# Fitting a nanobody to RsfS

The nanobody covers a surface of the ribosomal silencing factor RsfS where β-strands, bearing both hydrophobic and acidic side chains, meet neighboring loops and a tyrosine-bearing helical stretch.

Target sequence: MTVEQMVKVIYDAIDDKLGKDISIIKVGEVSSLCDYFVIATAGSQRQVKAIADNVEDELTKLEIESRGKEGYETQEWILLDFGDIMVHVFNEENRAYYNLEKMWKDAPYVDVDTLA

Starting nanobody: EVQLVESGGGLVQPGGSLRLSCAASGFYFIFSPLSWVRQAPGKGLEWIGRISFDGDTDYNPSLKSLVTISRDNSKNTLYLQMNSLRAEDTATYYCAKAKSPSPDGDYPPYGYAYWGQGTTVTVSS

This is the structural model for those sequences.
Amino acid sequence: MTVEQMVKVIYDAIDDKLGKDISIIKVGEVSSLCDYFVIATAGSQRQVKAIADNVEDELTKLEIESRGKEGYETQEWILLDFGDIMVHVFNEENRAYYNLEKMWKDAPYVDVDTLA
Amino acid sequence: EVQLVESGGGLVQPGGSLRLSCAASGFYFIFSPLSWVRQAPGKGLEWIGRISFDGDTDYNPSLKSLVTISRDNSKNTLYLQMNSLRAEDTATYYCAKAKSPSPDGDYPPYGYAYWGQGTTVTVSS
């Protein structure tokens, strides 16, 4: 399974739980941190957790486990680290406040429909 | 596990300067806001300030002219620069982290979950 195929699975898992404003950023173009960020917004702490859980569940079906995760206790910003991909699920307030896209503004956005 | 280890404390003359360090591990430092807190002997905790993951700082207004917080993401290290030190700055200095990478989650509602052991600064002639 390619990294791009994993991004698509993650995108679909977020969308299945009605995640909003889903951004895919190819951070590997400007950083050695990882290849992609996938960033999503949820309307409540409960939905933040539901999205993050579904992302993990779908990747577990493919025998892929996260290497690390943070934020599950507060559910305001959950980070899931899958190595080449970092998934960020924010509530609305924290999505706007942190604006991670601004820090990686030189990295290209990717349209999910272009992923192989 | 989250680990925070302060260093750089010691004896300093009034009017002097000192830089404290906090070495961090066990969490995603690049995404985490971090704080400095101090406790003078026999006193309560005093918040010094906070630095966001992007470098933005927020300081206790009473200390703002005396302190500077910075971070080095390549070394996973938080710094506290203190200048024009006075006897009342004698304290144990701690770095601290909330449970979550939330930007304001650690300010009033969540508190700090992880603390270093502290480093002691003594300002005396």
């Amino acid at each position: 399974m390619t990294v791009e195929q994993m991004v698509k699975v993650i995108y679909d898992a977020i969308d299945d739980k009605l995640g909003k404003d889903i951004s895919i950023i190819k951070v590997g173009e400007v950083s050695s941190l990882c290849d992609y960020f996938v960033i999503a917004t949820a309307g409540s702490q409960r939905q933040v957790k539901a999205i993050a859980d579904n992302v993990e569940d779908e990747l577990t079906k493919l025998e892929i486990e996260s290497r690390g995760k943070e934020g599950y206790e507060t559910q305001e910003w959950i980070l899931l680290d899958f190595g080449d991909i970092m998934v960020h699920v924010f509530n609305e307030e924290n999505r706007a406040y942190y604006n991670l896209e601004k820090m990686w503004k030189d990295a290209p956005y990717v349209d999910v429909d272009t992923l192989a | 596990e989250v680990q925070l280890v302060e260093s750089g404390g010691g004896l300093v003359q009034p009017g002097g300067s000192l830089r404290l360090s906090c070495a961090a591990s066990g969490f995603y430092f690049i995404f985490s806001p971090l704080s400095w807190v101090r406790q003078a002997p026999g006193k309560g905790l005093e918040w010094i300030g906070r630095i966001s993951f992007d470098g933005d700082t927020d300081y206790n207004p009473s200390l703002k002219s005396l302190v500077t917080i910075s971070r080095d993401n390549s070394k996973n290290t938080l710094y506290l620069q203190m200048n024009s030190l006075r006897a009342e700055d004698t304290a144990t200095y701690y770095c601290a982290k909330a449970k979550s990478p939330s930007p304001d989650g650690d300010y009033p509602p969540y508190g700090y979950a992880y603390w270093g052991q502290g480093t002691t600064v003594t300002v005396s002639s």

All structures and binding changes here come from a computer model's assessment of each variant, not from measurement. Each trial makes replacements in the binder, chiefly in its loops CDR1, CDR2 and CDR3, and is compared with the running best, initially the starting design. Replacements carry forward only when the variant ranks better.

## CDR1 on the strands, CDR3 beside the helix

Q: Binder Y28 lies against target E70, L79 and D81, with a hydrogen bond to D81 and a backbone hydrogen bond to E70. What does Y28→I do?

A: It is predicted to be highly damaging, and the binder cannot be placed with confidence. Isoleucine is hydrophobic but probably lacks the reach and hydrogen bonding this site favors.

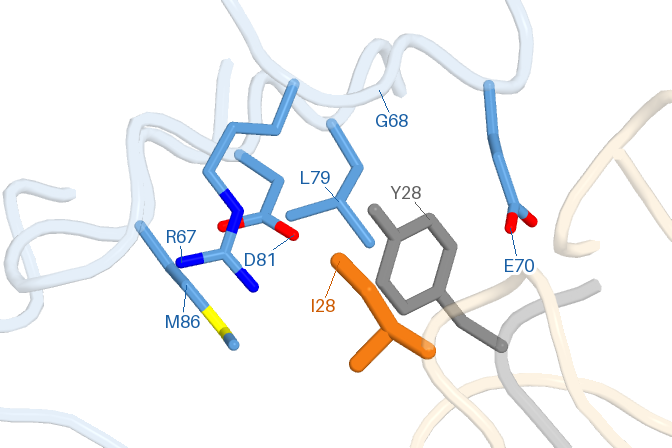
Y28→I near target E70, L79 and D81, with the old side chain gray, the new one orange and target residues blue. The close-ups each come from a single predicted structure, whose polar contacts are dashed; the text counts only contacts that most of the models share.

Q: Binder R50 grazes target Y98, binder P101 meets target W77 and makes a backbone hydrogen bond to Y98, and binder Y110 has no consistent contact. How does R50→P/P101→E/Y110→E fare?

A: The predicted effect is negative, with no reliable bound arrangement. Proline may distort the binder's strand, or glutamate may suit target W77 poorly; the trial cannot separate these possibilities.

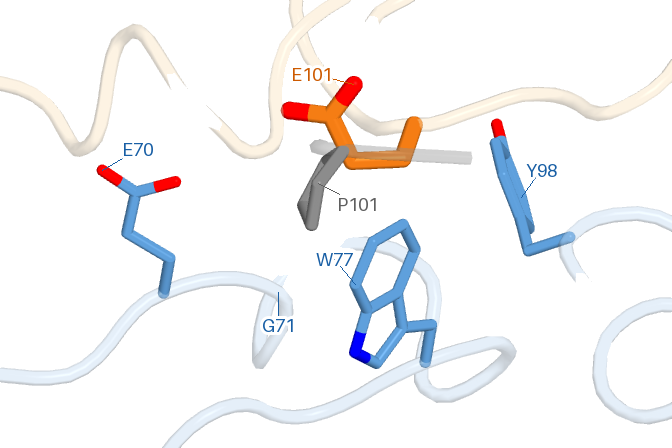
P101→E beside target E70, G71, W77 and Y98.

Q: Binder P108 makes no lasting contact with the target. What follows from P108→D?

A: The replacement is predicted to be beneficial and enters the running best. The aspartate also stays clear of the target, while binder P103 gains contact with target E93. An indirect change in loop shape is plausible.

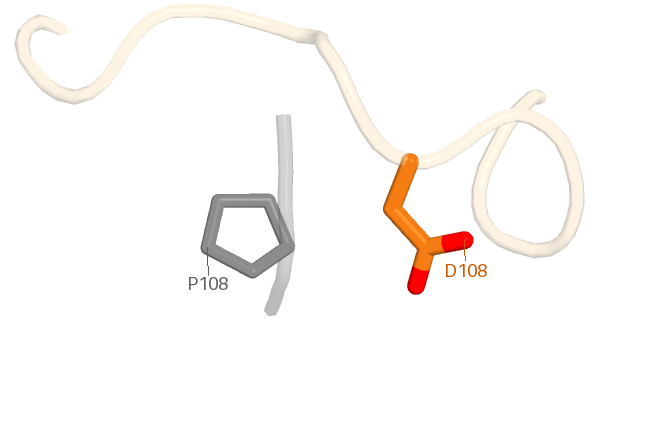
P108→D, with the old binder overlaid on the new pose and no target residue near enough to draw.

Q: Binder Y28 now touches target G68 as well as E70, L79 and D81. What happens with Y28→N?

A: The modelled interaction gets much weaker, and the binder's placement becomes uncertain. Asparagine can form hydrogen bonds but presumably cannot cover the strands as tyrosine does.

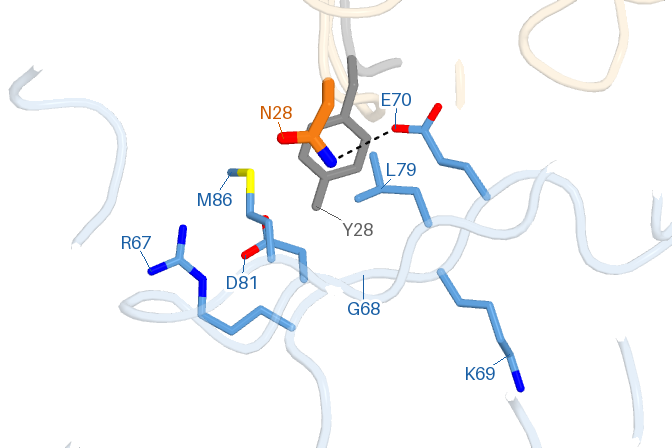
Y28→N among target G68, E70, L79 and D81.

## CDR2 and CDR3 around target Y98

Q: Binder F53 contacts target W77, Y98, L100 and M103, and binder S102 makes a backbone hydrogen bond to Y98. What is the effect of F53→I/S102→G?

A: The pair ranks better and is carried forward. I53 retains those contacts except L100, and G102 keeps the backbone bond. Among other shifts, binder F31 reaches target L33, and contact with target Y98 passes from binder P101 to P103. Smaller residues may let the loops settle, though neither replacement is tested alone here.

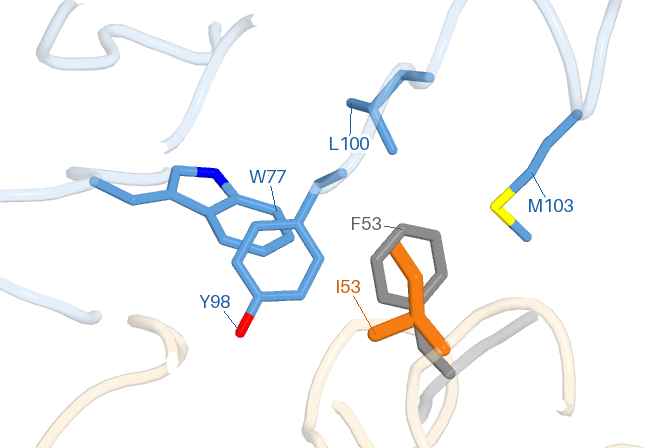
F53→I facing target W77, Y98, L100 and M103.

Q: Binder S100 touches target G71 and hydrogen-bonds to T74, binder P103 rests against target N94, Y97 and Y98, and binder D104 has no regular partner. How does S100→G/P103→G/D104→I compare?

A: The predicted effect is positive, so all three join the running best. G100 only skims target E70 and G71, G103 takes over the backbone bond to target Y98 from binder G102, and I104 remains unengaged. The sparser contacts do not explain the gain; perhaps a glycine-rich loop fits with less strain.

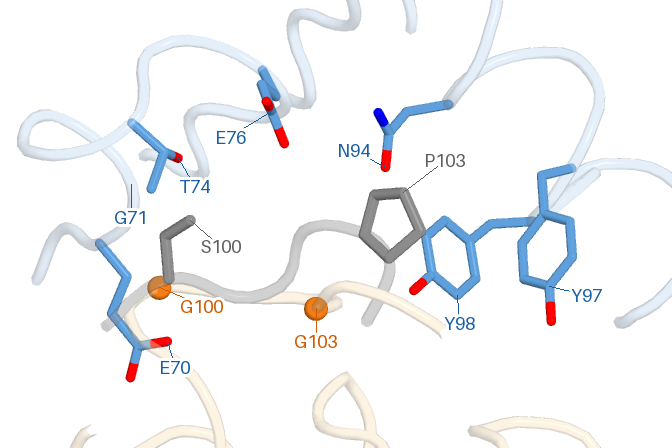
P103→G and S100→G with target G71, T74, N94, Y97 and Y98.

## The aromatic residues of CDR1

Q: Binder F31 nestles among target F37, W77, L79, M86, H88 and W104, while binder G102 brushes target W77 and Y98. What comes of F31→S/G102→R?

A: This trial is predicted to be strongly deleterious and yields no trustworthy pose. Serine would probably leave the hydrophobic pocket unfilled, although arginine could also disrupt CDR3.

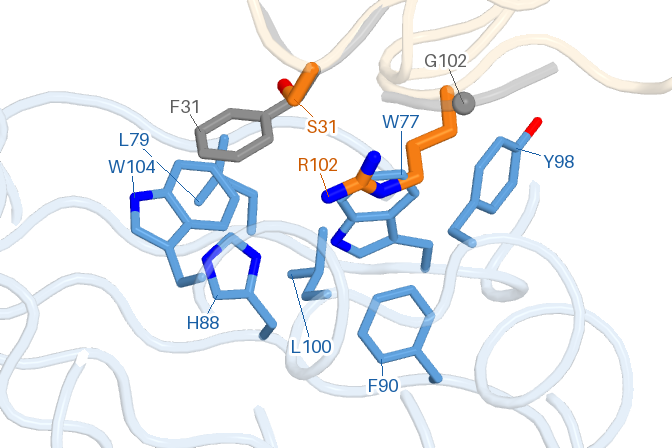
F31→S and G102→R, overlaid on the earlier pose, near target W77, L79, H88, Y98 and W104.

Q: Binder F27 and Y114 lightly touch target E70 and E73, respectively, and binder Y28, still bonded to target D81, now also reaches M86. What does F27→Y/Y28→F/Y114→I do?

A: The variant ranks far worse. Y27 meets target D81 and M86, I114 has no stable contact, and F28 stays against target E70, L79 and D81 without either of tyrosine's hydrogen bonds. Binder K99 gains a salt bridge to target E73, while binder I53 loses target W77. The missing hydroxyl is a likely cause, but it is not isolated.

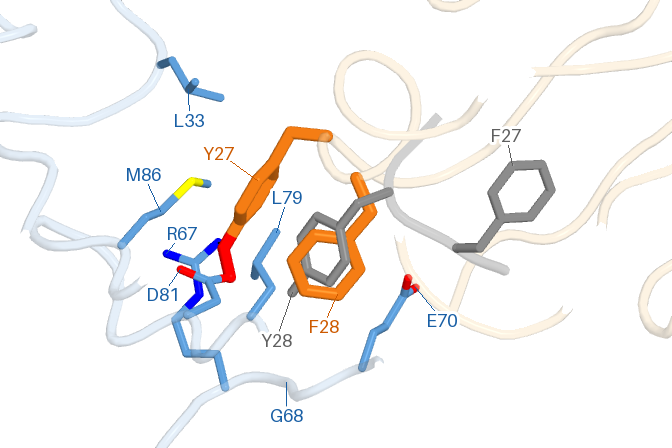
Y28→F and F27→Y beside target E70, L79, D81 and M86.

Q: Binder Y28 spans target G68, E70, L79, D81 and M86, and binder S52 just reaches target Y97 and Y98. How does Y28→L/S52→N fare?

A: The modelled interaction gets weaker. L28 keeps the backbone bond to target E70 but loses G68 and D81, and N52 adds a hydrogen bond to target Y97. The loss at position 28 may outweigh that addition.

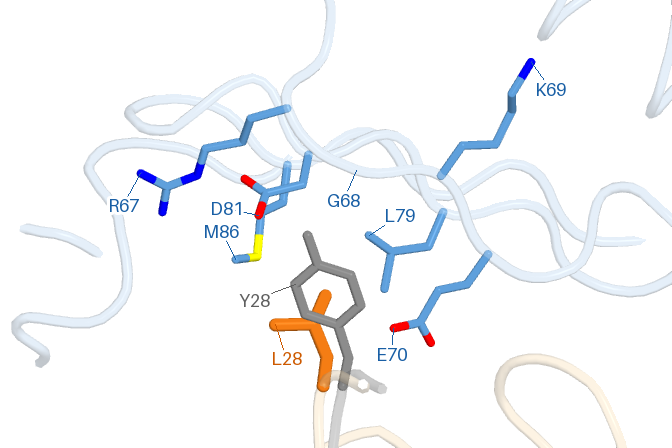
Y28→L with target G68, E70, L79, D81 and M86.

## The helix tyrosines and the neighboring strands

Q: Binder R50 now hydrogen-bonds to target Y97 and Y98, and binder G103 has its backbone bond to Y98. What happens with R50→E/G103→L?

A: A large negative effect is predicted. L103 preserves the backbone bond and adds contact with target Y97, but E50 no longer engages the target. Losing arginine's hydrogen bonds is the simplest explanation, though leucine might also strain the loop.

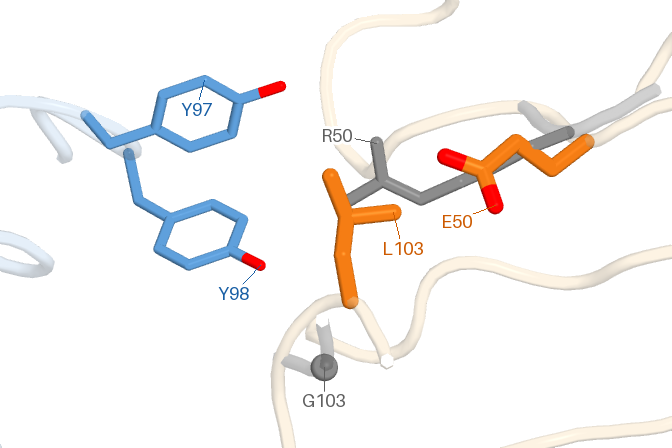
G103→L and R50→E near target Y97 and Y98.

Q: Binder F27 grazes target E70, binder F31 fills the pocket beside target W77 and W104, and binder P101 leans on target E70 and W77. What follows from F27→N/F31→W/P101→T?

A: The combination is predicted to be severely damaging, leaving no dependable picture of the complex. Tryptophan may be too large for the pocket, but either accompanying replacement could contribute.

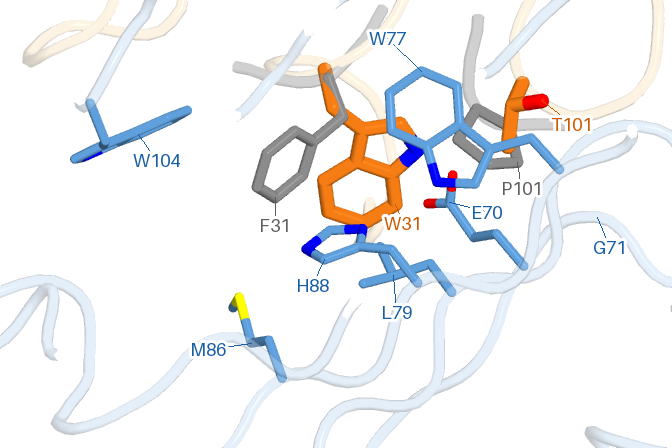
F31→W and P101→T, overlaid on the earlier pose, with target E70, W77, L79, H88 and W104.

Q: With binder Y28 bonded to target E70 and D81, and binder S52 at the fringe of target Y97 and Y98, what does Y28→L/S52→W do?

A: It ranks far worse than the running best. L28 touches target D81 without hydrogen-bonding to it. W52 presses against both target tyrosines, while binder P33 loses contact with target Y98 and binder R50 loses its bond to target Y97. The same leucine costs less alongside N52, which suggests that tryptophan crowds out useful neighbors.

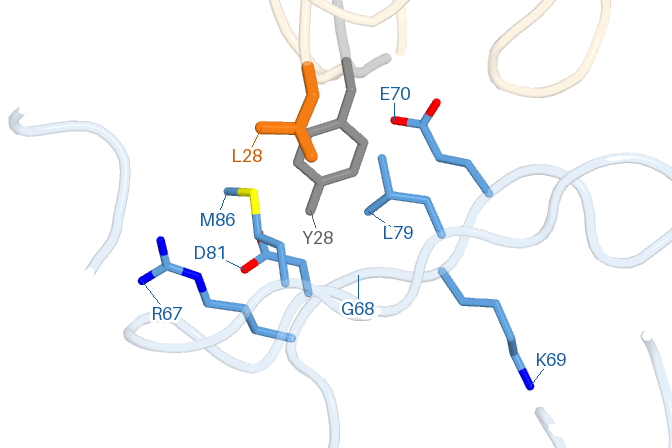
Y28→L amid target E70, L79, D81 and M86.

## The target's loops and the surroundings of Y98

Q: Binder K99 lies against target E73, and binder G103 makes a backbone bond to target Y98. How does K99→P/G103→P compare?

A: The pair is predicted to be deleterious. P99 touches target E73 and T74, and P103 keeps the backbone bond, so the contacts offer no clear explanation. The prolines may restrict the loop unfavorably.

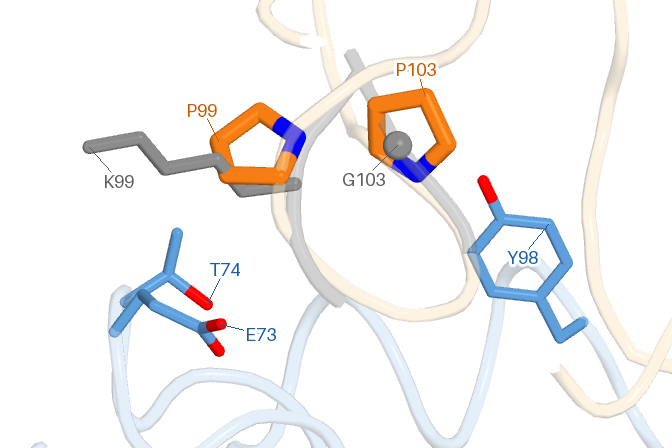
K99→P and G103→P with target E73, T74 and Y98.

Q: Binder Y28 covers the strands around target L79 and D81, and binder I30 touches target L33. What is the effect of Y28→N/I30→W?

A: The modelled interaction gets far weaker. N28 hydrogen-bonds to target E70 and touches L79 but loses G68, D81 and M86. W30 contacts target L33 and W104. Because Y28→N alone is also very costly in an earlier design, the lost tyrosine is the probable cause.

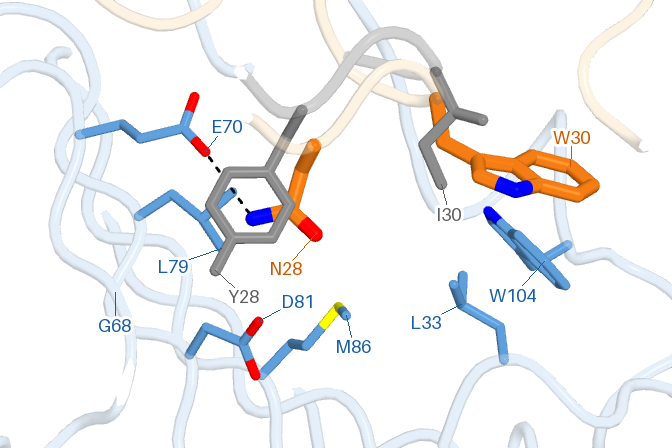
Y28→N and I30→W near target L33, E70, L79, D81 and W104.

Q: Binder G100 skims target E70 and G71, and binder Y114 makes marginal contact with target E73. What comes of G100→T/Y114→R?

A: This variant ranks worse. Neither new residue holds a contact with the target, although binder F31 gains target L33. Such small contact changes explain little; branched threonine may fit the loop less easily than glycine.

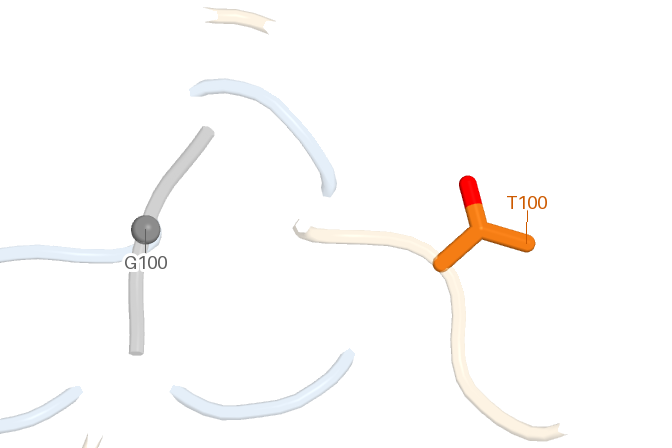
G100→T, with the old binder overlaid on the new pose and no target residue within drawing range.

Q: Binder P33 sits against target Y98. What does P33→T do?

A: It is predicted to be about neutral, and the running best keeps proline. T33 makes only faint contact with target Y98, suggesting that close packing here matters little.

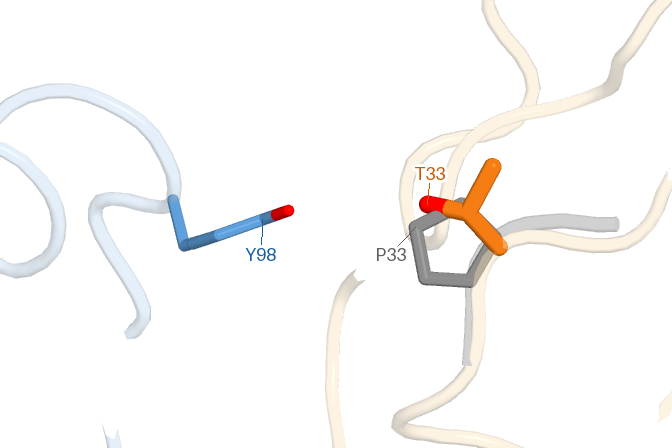
P33→T beside target Y98.

Q: Binder G102 brushes target W77 and Y98. What happens with G102→S, which restores the starting residue?

A: The predicted effect is strongly negative, even though S102 touches target E76 and hydrogen-bonds to it. Serine is accommodated in the earlier loop, so the remodelled CDR3 may depend on a backbone shape that favors glycine, or the new bond may pull it out of place.

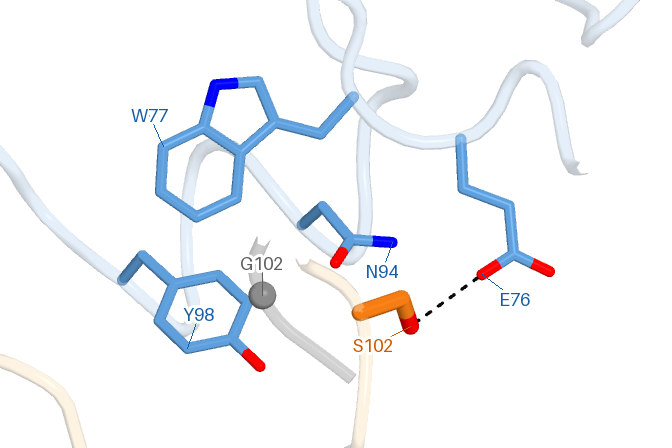
G102→S among target E76, W77, N94 and Y98.

## The whole interface

The overall best design carries F53→I/S100→G/S102→G/P103→G/D104→I/P108→D. It ranks far better than the start, and its interface is predicted with confidence.

Best design: EVQLVESGGGLVQPGGSLRLSCAASGFYFIFSPLSWVRQAPGKGLEWIGRISIDGDTDYNPSLKSLVTISRDNSKNTLYLQMNSLRAEDTATYYCAKAKGPGGIGDYDPYGYAYWGQGTTVTVSS

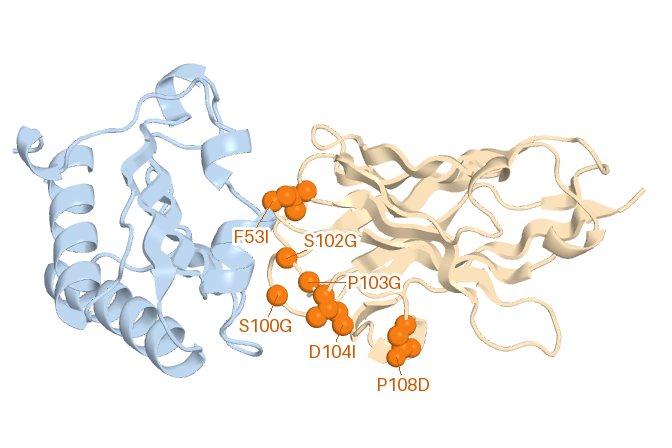
The final complex, with the target pale blue, the binder pale orange and side chains that differ from the start as orange spheres.

The predictions favor a binder that anchors CDR1 on the target's strands. Tyrosine suits binder position 28, covering the surface around target L79 while hydrogen-bonding to D81. Phenylalanine suits position 31, in the pocket lined by target F37, W77, L79, M86, H88 and W104. Every variant altering either residue ranks worse, although position 31 is never changed alone.

At the helix, the favored arrangement has binder R50 hydrogen-bonding to target Y97 and Y98, a hydrophobic residue such as isoleucine at 53, and a small residue at 52. Position 33 accepts proline or threonine. In CDR3, the predictions favor P101 against target W77, flanked by glycines at 100, 102 and 103, with a backbone bond to target Y98. Of the replacements kept, only glycine at 102 and aspartate at 108, away from the interface, have support from single replacements.

The predictions argue against replacing binder Y28 or F31, reversing the charge at 50, adding bulk at 52, or putting side chains back on the glycines at 100, 102 and 103, even when doing so creates new contacts.